The target is a Roadblock/LAMTOR2 domain-containing protein from unclassified Acidobacteriota. Its site is a patch where helices, strands and loops meet, mixing hydrophobic side chains with charged ones. The binder is an antibody Fv.

Target sequence: MRSVLQEVLDRIPGSLGAAVVGLDGIPVEKVSARPGFSIDLASAEAIGVIKRAVASMRDRPAGDLEELSITGKSGLTVLRALGSDYYLCVVVGPDGIPGRARYEAWRAGLQLQEAIG

Starting Fv: VH: EVQLVESGGALVQPGRSLRLSCAASGFNLIFNDMHWVRQAPGKGLEWVSGIRPGSIIIGYADSVKGRFTISRDNAKNSLYLQVNSLRAEDTALYYCVKRPRVDRNGKMLPGSSGYWGQGTLVTVSS VL: DIVMTQFPLSLPVTPGEPASISCRSSQSLLNSDGFNYLDWYLQKPGQSPQLLIYLASNRASGVPDRFSGSGSGTDFTLKISRVEAEDVGVYYCMQSLKLPTFGQGTRLEIK

Modelled complex:
């Protein structure tokens, strides 16, 4: 589990942290690339956004949310569903490449989903 | 198939300690709410302690607080209950319990039903 | 702690007839997320308990349609539309809004 998250950080230049997060916003597993970055805070904020996005997509049986990305001046966050009750949260700094981050989150998501069941 | 196998129950004297174990298979314990529930002979169910994903301990029943400690080992996919300073009233069958996983709408995820083990018996007698 | 009180404690039922078991909590079980954190379990003779109803009204996987749960806040009901011989056992309600607590149990018996 943690080794998959560490690989995500290693394969995304400028990554700050990654976590597998439950619907309560609390990470089950997490890694940070540097001491000053709070993946816990980022995870809690990300779940809040996810809940609002899912609410706006109600009654979509074939269109469940799979991925959400948030890009701003200070970096980006990629959120990828791991079933219906967990999410992969990947946070990347301002010099990150969005396409790389989304690809690596997708790749790690396949491995993590197998572990979650 | 989910399995929960409890062990470590024994006949012991008051004041002694035991470590109860629950070996889980068919799911990863770290992603699930896990609980210990006990049942004294001929009596009802009593919740003892529980642990959430992310190693968040829910708490302890007042009857065991300060004496019992819940923990888990992710590498062994096992849940534990350290039971210290045992009393006659701790005599019970101790169940390991997995709660179902539910989605945002409160619906049970497919294949993620709750499960109870068969229990391990602790008897505290002089 | 939230005290859970069940009625009746003993329930003899003729096969094919309905049965109803009540559960009252000392505090509201309705959470801010809109769910009532109340479960129903059945312990058949010689077996471990099994989940019947979760979040007050949802049937667990594999539970027959004759079982239904209802209620909100502090008052909850488990109904069996037509009791069958296999329904014999002790029924427990349990709240999980706070530190979990069980009701005393209701023993359902045929006749």
């Amino acid at each position: 589990m943690r080794s998959v998250l560490q690989e995500v950080l290693d394969r995304i230049p400028g990554s700050l942290g990654a976590a597998v997060v439950g619907l309560d916003g609390i990470p089950v597993e997490k890694v940070s690339a540097r001491p000053g970055f709070s993946i816990d805070l980022a995870s809690a904020e990300a779940i809040g956004v996810i809940k609002r996005a899912v609410a706006s997509m109600r009654d979509r049986p074939a269109g469940d949310l799979e991925e959400l990305s948030i890009t701003g001046k200070s970096g980006l966050t990629v959120l990828r569903a791991l079933g219906s009750d967990y999410y992969l949260c990947v946070v990347v700094g301002p010099d990150g490449i969005p396409g790389r981050a989304r690809y690596e989150a997708w790749r790690a998501g396949l491995q993590l989903q197998e572990a979650i069941g | 198939e989910v399995q929960l196998v409890e062990s470590g129950g024994a006949l012991v004297q008051p004041g002694r300690s035991l470590r109860l174990s629950c070996a889980a298979s068919g799911f990863n314990l770290i992603f699930n709410d896990m609980h210990w529930v006990r049942q004294a002979p001929g009596k009802g169910l009593e919740w003892v302690s529980g642990i959430r994903p992310g190693s968040i301990i829910i708490g302890y029943a007042d009857s065991v607080k300060g004496r019992f400690t819940i923990s888990r080992d992710n590498a062994k996919n096992s849940l534990y209950l350290q039971v210290n300073s045992l009393r006659a009233e701790d005599t019970a069958l101790y169940y390991c319990v997995k709660r179902p996983r539910v989605d945002r709408n409160g619906k049970m995820l497919p294949g993620s039903s709750g499960y109870w083990g068969q229990g391990t018996l602790v008897t505290v007698s002089s | 702690d939230i005290v859970m009180t069940q009625f009746p404690l003993s329930l003899p039922v003729t096969p094919g007839e309905p049965a109803s078991i009540s559960c009252r909590s000392s505090q509201s079980l309705l959470n801010s997320d809109g769910f009532n954190y109340l479960d129903w379990y059945l312990q058949k003779p010689g077996q471990s308990p099994q989940l019947l109803i979760y979040l007050a009204s949802n049937r667990a996987s594999g539970v027959p349609d004759r079982f239904s749960g209802s209620g909100s806040g502090t008052d909850f009901t488990l109904k069996i539309s037509r009791v069958e011989a296999e329904d014999v056992g002790v029924y427990y309600c349990m709240q999980s809004l706070k530190l979990p607590t069980f009701g005393q149990g209701t023993r359902l018996e045929i006749k």

All structures and outcomes here are computed, and none has been confirmed by experiment. Residues are numbered sequentially along each chain, not by an antibody scheme.

At the start, heavy-chain F31 in CDR-H1 nestles among target M1, V28, Y86 and I116, and its backbone hydrogen-bonds to Y86. Heavy-chain I30 rests on target V28 and E29, and heavy-chain N28 hydrogen-bonds to the backbone of target A115. In CDR-H3, heavy-chain R101 forms a salt bridge with target D85, heavy-chain L109 leans on that same aspartate, and heavy-chain R104 lies against target L23 and V54. Each trial is made from, and compared with, the best design so far, called the parent.

Trial 1 makes the heavy-chain swaps V102H and S112N in CDR-H3, and the pair is predicted to be harmful. In the parent, V102 only grazes target L23 and D85, and S112 has no consistent partner. The variant cannot be placed reliably on the target, so the contacts offer no explanation, and the parent stays.

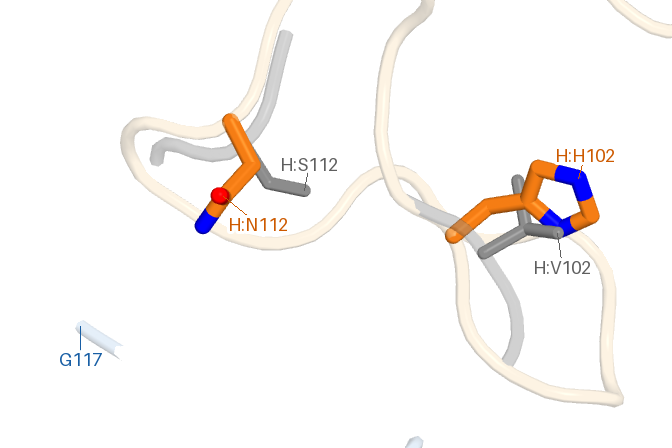
Heavy-chain V102H and S112N are shown with target G117, with old side chains in gray, new ones in orange and the target in blue. Each close-up shows one of several predicted models, with close polar atoms joined by dashes; the text follows the consensus of the predictions, so the two can differ.

Trial 2 combines heavy-chain I30L in CDR-H1 with I56R in CDR-H2, which is predicted to be helpful. Leucine keeps the isoleucine's contacts with target V28 and E29. Where I56 had no regular contact, arginine forms a salt bridge with target D24 and lies against target I26, an arrangement that suits a charged tip on a long aliphatic stem. Heavy-chain P53 also settles onto target V28. The arginine is a plausible source of the gain, but neither swap is tested alone. Both carry forward.

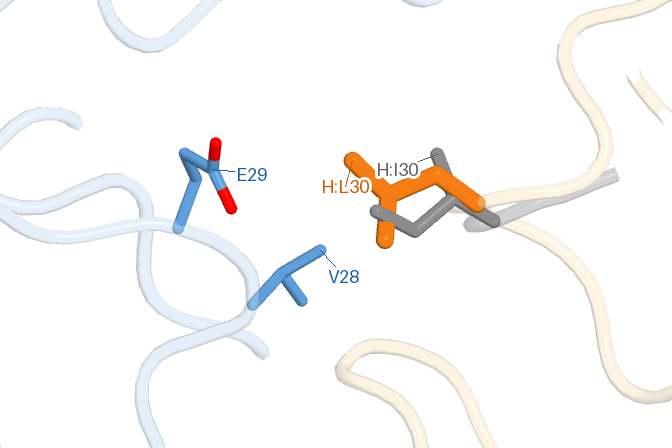
Heavy-chain I30L is shown beside target V28 and E29.

In trial 3, heavy-chain V102H on its own is predicted to be very harmful. Valine brushes target L23 and D85, while histidine brushes only D85. So small a change in contacts does not explain so large a loss, though the compact valine may help shape CDR-H3. The swap is dropped.

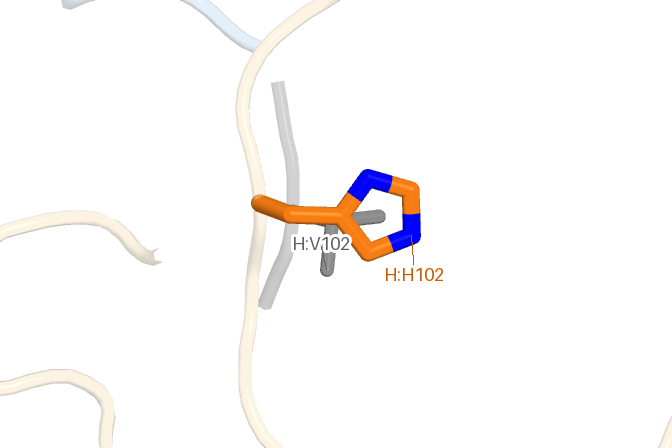
Heavy-chain V102H is shown, with no target residue near enough to draw.

Trial 4 pairs heavy-chain N28Y with R101N and is predicted to be strongly harmful. In the parent, N28 bonds to the backbone of target A115, and R101 both pairs with target D85 and bonds to the backbone of target I116. The variant has no dependable pose. Asparagine lacks arginine's charge and reach, and tyrosine is much bulkier than the asparagine it replaces, so either swap could contribute. Neither is kept.

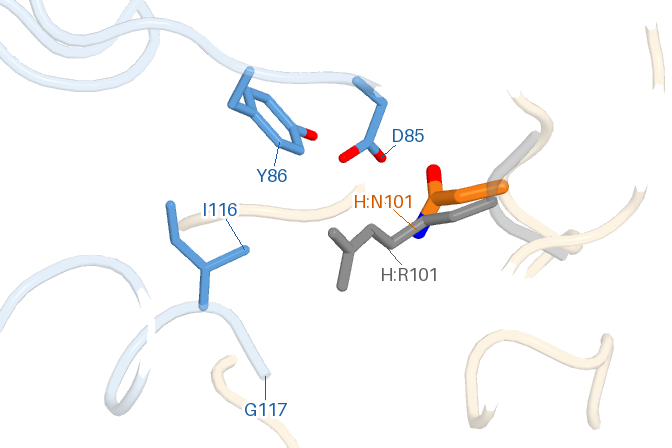
Heavy-chain R101N, laid onto the parent's pose, is shown with target D85, Y86, I116 and G117.

Heavy-chain P53L in CDR-H2, the swap of trial 5, is predicted to be very harmful. The proline sits against target V28, and with leucine the antibody's placement becomes uncertain. Hydrophobicity alone seems insufficient here: proline's small ring, or its restraint of the backbone, may be what matters. Proline stays.

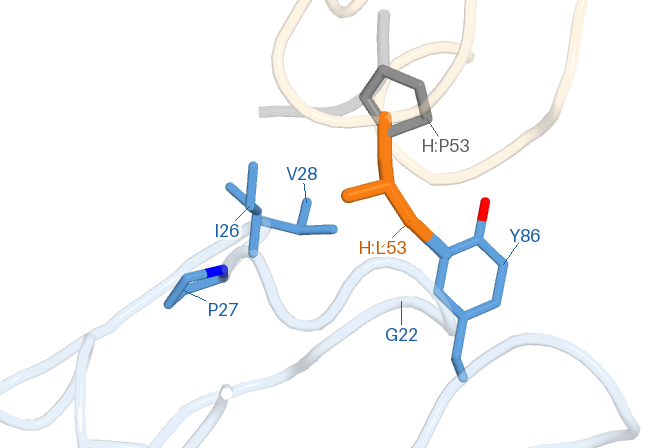
Heavy-chain P53L is shown among target G22, I26, P27, V28 and Y86.

Trial 6 makes heavy-chain F31Y, which is predicted to be severely harmful. Phenylalanine occupies the largely nonpolar pocket of target M1, V28, Y86 and I116, whereas the tyrosine variant finds no convincing fit. The only addition is a hydroxyl, suggesting that the pocket lacks either room or a hydrogen-bond partner for it. The parent is unchanged.

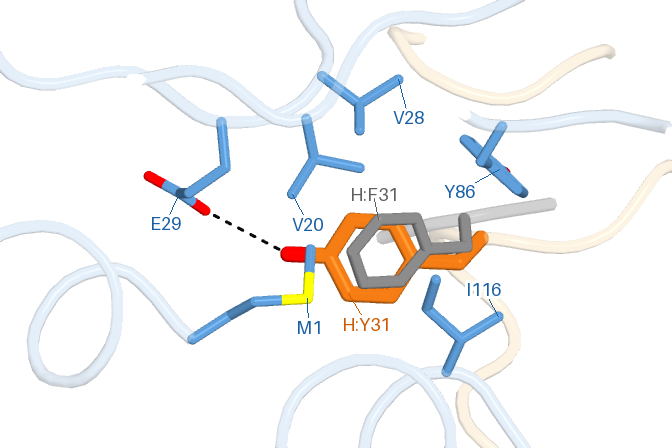
Heavy-chain F31Y is shown with target M1, V20, V28, E29, Y86 and I116.

In trial 7, heavy-chain L109I in CDR-H3 is predicted to be helpful. Both isomers rest on target D85, and heavy-chain P53 loosens its contact with target V28, so the contacts do not clearly account for the gain. Branching closer to the backbone may suit the loop better. This variant becomes the parent.

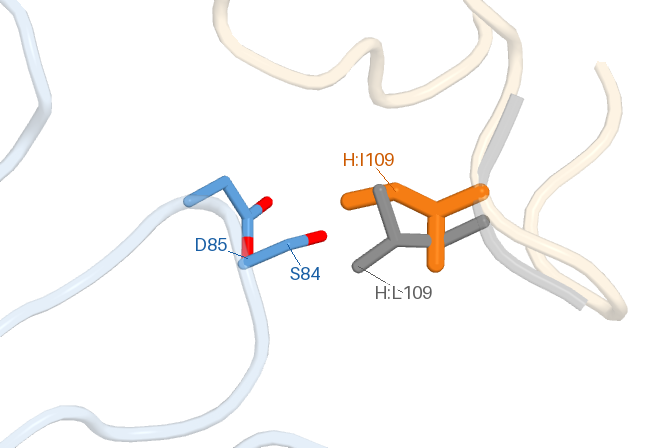
Heavy-chain L109I is shown next to target S84 and D85.

Trial 8 changes neighbors in CDR-H1, heavy-chain L30Y and F31L, and the result is predicted to be very harmful. The parent's L30 lies on target V28 and E29, while F31 now reaches target V20 as well as its earlier partners. No trustworthy pose emerges for the variant. Leucine may underfill the pocket, or tyrosine may crowd its rim. Both swaps are discarded.

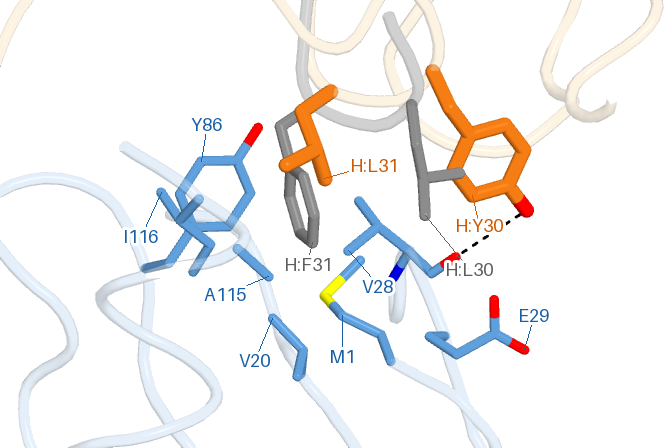
Heavy-chain L30Y and F31L are shown with target M1, V20, V28, E29, Y86, A115 and I116.

Heavy-chain P53E, in trial 9, is predicted to be strongly harmful. Proline by now only skims target V28 and Y86, yet replacing it leaves the complex ill defined. A charge beside that nonpolar surface could be costly, but since leucine also fared badly, a need for proline's size or rigidity fits both results better. The parent stands.

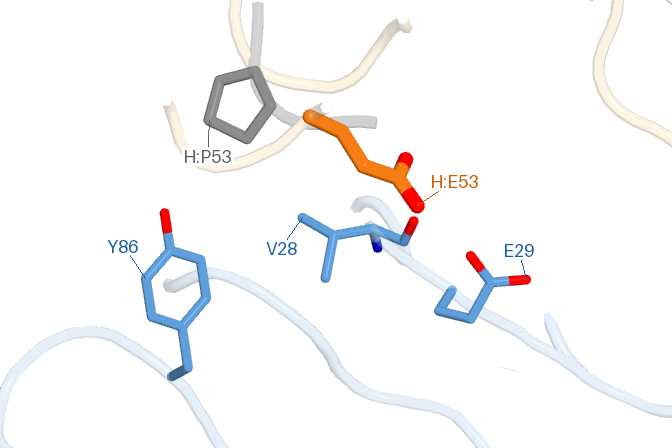
Heavy-chain P53E is shown near target V28, E29 and Y86.

Trial 10 introduces heavy-chain R104L and N105L in CDR-H3, a combination predicted to be helpful. In the parent, R104 rests only on target V54, and N105 makes no lasting contact. Now L104 fits against target L23, K51 and V54, and L105 joins it on V54. The leucines probably cover this hydrophobic helix face better, and removing a positive charge near target K51 may also help. Their separate contributions are unknown, and both pass into the parent.

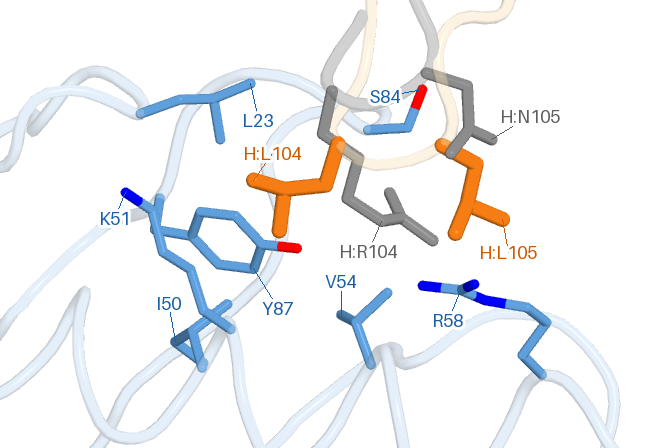
Heavy-chain R104L and N105L are shown with target residues including L23, I50, K51, V54 and R58.

In trial 11, heavy-chain R101Q is predicted to be very harmful. Arginine bridges to target D85 and hydrogen-bonds to the backbone of target I116 and G117, at the end of the chain. With glutamine, the antibody has no well-defined position. A shorter, neutral side chain apparently cannot sustain this network, which also fits the asparagine result in trial 4. Arginine is retained.

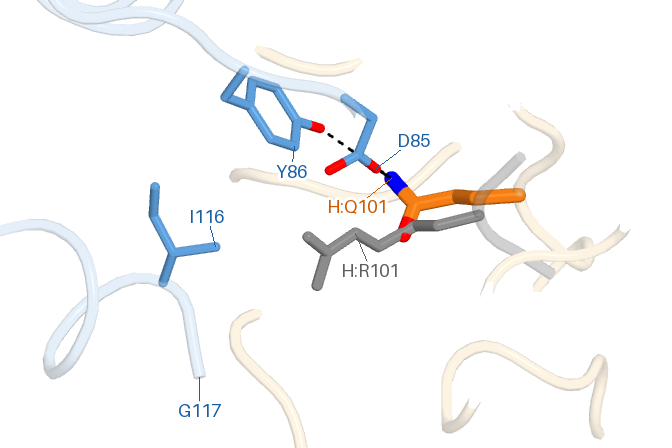
Heavy-chain R101Q is shown with target D85, Y86, I116 and G117.

Trial 12 joins heavy-chain F31P with L105M and is predicted to be severely harmful. Proline keeps the backbone hydrogen bond and still touches target Y86 and I116, but no longer reaches target M1 or V28. Methionine meets target R58 instead of V54. Heavy-chain L30 also shifts from target V28 and E29 to M1, and heavy-chain R101 loses its bond to target I116, although heavy-chain P53 regains target V28. A partly emptied pocket is a likely factor, but the methionine may share the blame. Neither swap survives.

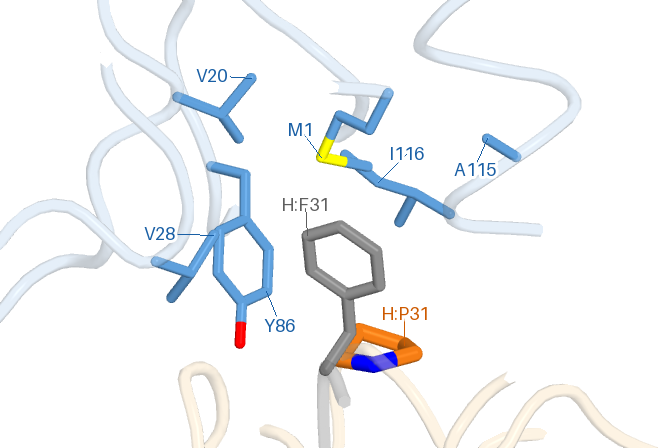
Heavy-chain F31P is shown among target M1, V20, V28, Y86, A115 and I116.

Heavy-chain G54R and D103N, together in trial 13, are predicted to be very harmful. In the parent, G54 in CDR-H2 lies just within reach of target V28, and D103 in CDR-H3 rests on target S84. The variant's pose is too uncertain to interpret. Arginine may not fit where glycine does, or CDR-H3 may depend on the aspartate's charge. The parent is kept.

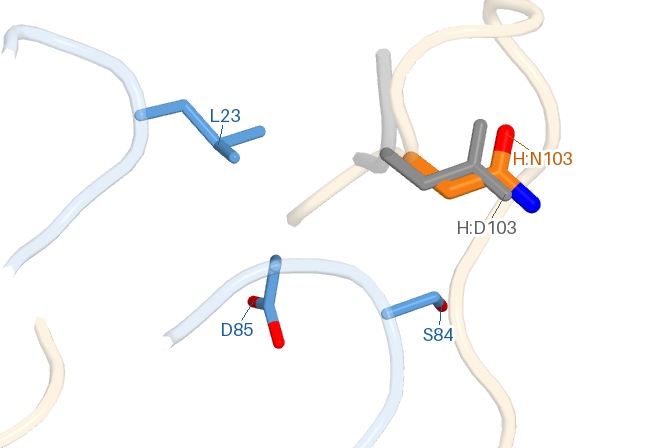
Heavy-chain D103N, laid onto the parent's pose, is shown with target L23, S84 and D85.

Trial 14 makes heavy-chain N28K and R56Y, which together are predicted to be harmful. Lysine merely grazes target A115, where asparagine made a hydrogen bond. Tyrosine keeps neither arginine's salt bridge to target D24 nor its contact with target I26, and heavy-chain R101 loses its bond to target I116. These lost polar links plausibly explain the decline, without singling out either swap. Both are set aside.

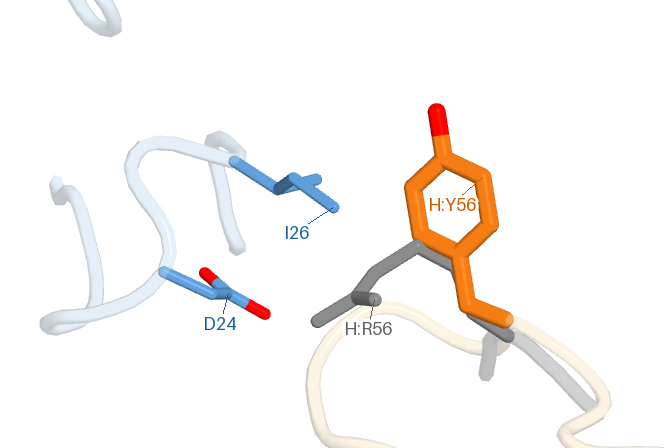
Heavy-chain R56Y is shown beside target D24 and I26.

In trial 15, heavy-chain F31Q with L104F is predicted to be strongly harmful. The parent's F31 fills the pocket around target V28 and Y86, and L104 covers target L23, K51 and V54. The variant cannot be positioned with confidence. Glutamine may be too polar for the pocket, and phenylalanine may be too large against the helix. Neither is adopted.

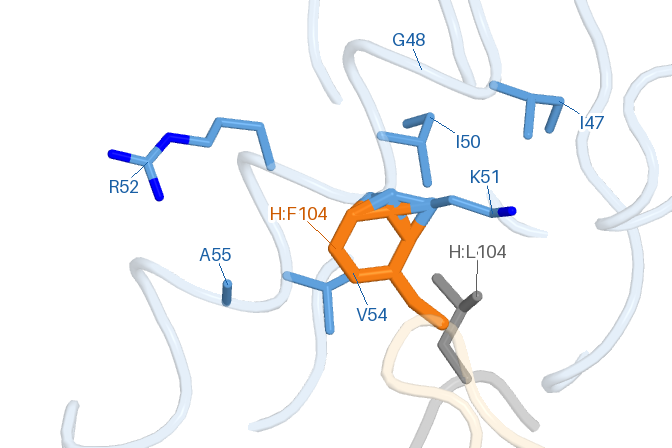
Heavy-chain L104F is shown with target residues including I47, I50, K51 and V54.

The best design is the one from trial 10, carrying heavy-chain I30L, I56R, R104L, N105L and L109I. It is predicted to be far better than the start, and its interface is modelled with confidence.

Final Fv: VH: EVQLVESGGALVQPGRSLRLSCAASGFNLLFNDMHWVRQAPGKGLEWVSGIRPGSRIIGYADSVKGRFTISRDNAKNSLYLQVNSLRAEDTALYYCVKRPRVDLLGKMIPGSSGYWGQGTLVTVSS VL: DIVMTQFPLSLPVTPGEPASISCRSSQSLLNSDGFNYLDWYLQKPGQSPQLLIYLASNRASGVPDRFSGSGSGTDFTLKISRVEAEDVGVYYCMQSLKLPTFGQGTRLEIK

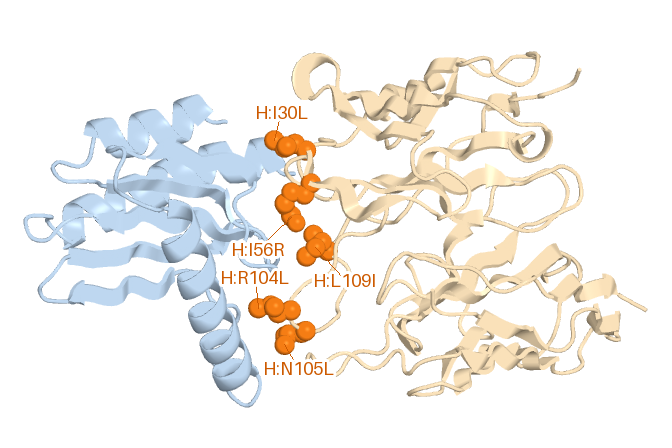
The whole final complex is shown with the target in pale blue, the binder in pale orange and the side chains that differ from the start as orange spheres.

Against this target, the predictions favor an interface built on the heavy-chain loops. The clearest preferences, each backed by single swaps, are phenylalanine at heavy-chain 31 for the pocket of target M1, V28, Y86 and I116, arginine at heavy-chain 101 for target D85 and the nearby backbone, and proline at heavy-chain 53. Single swaps also favor valine over histidine at heavy-chain 102 and isoleucine over leucine at heavy-chain 109.

On the weaker evidence of paired swaps, the predictions favor arginine at heavy-chain 56 facing target D24, leucines at heavy-chain 104 and 105 over target V54, and asparagine at heavy-chain 28 for the backbone of target A115. They argue against making the pocket phenylalanine smaller or more polar, neutralizing the salt-bridging arginines, or assuming that a loop residue with little target contact is free to change.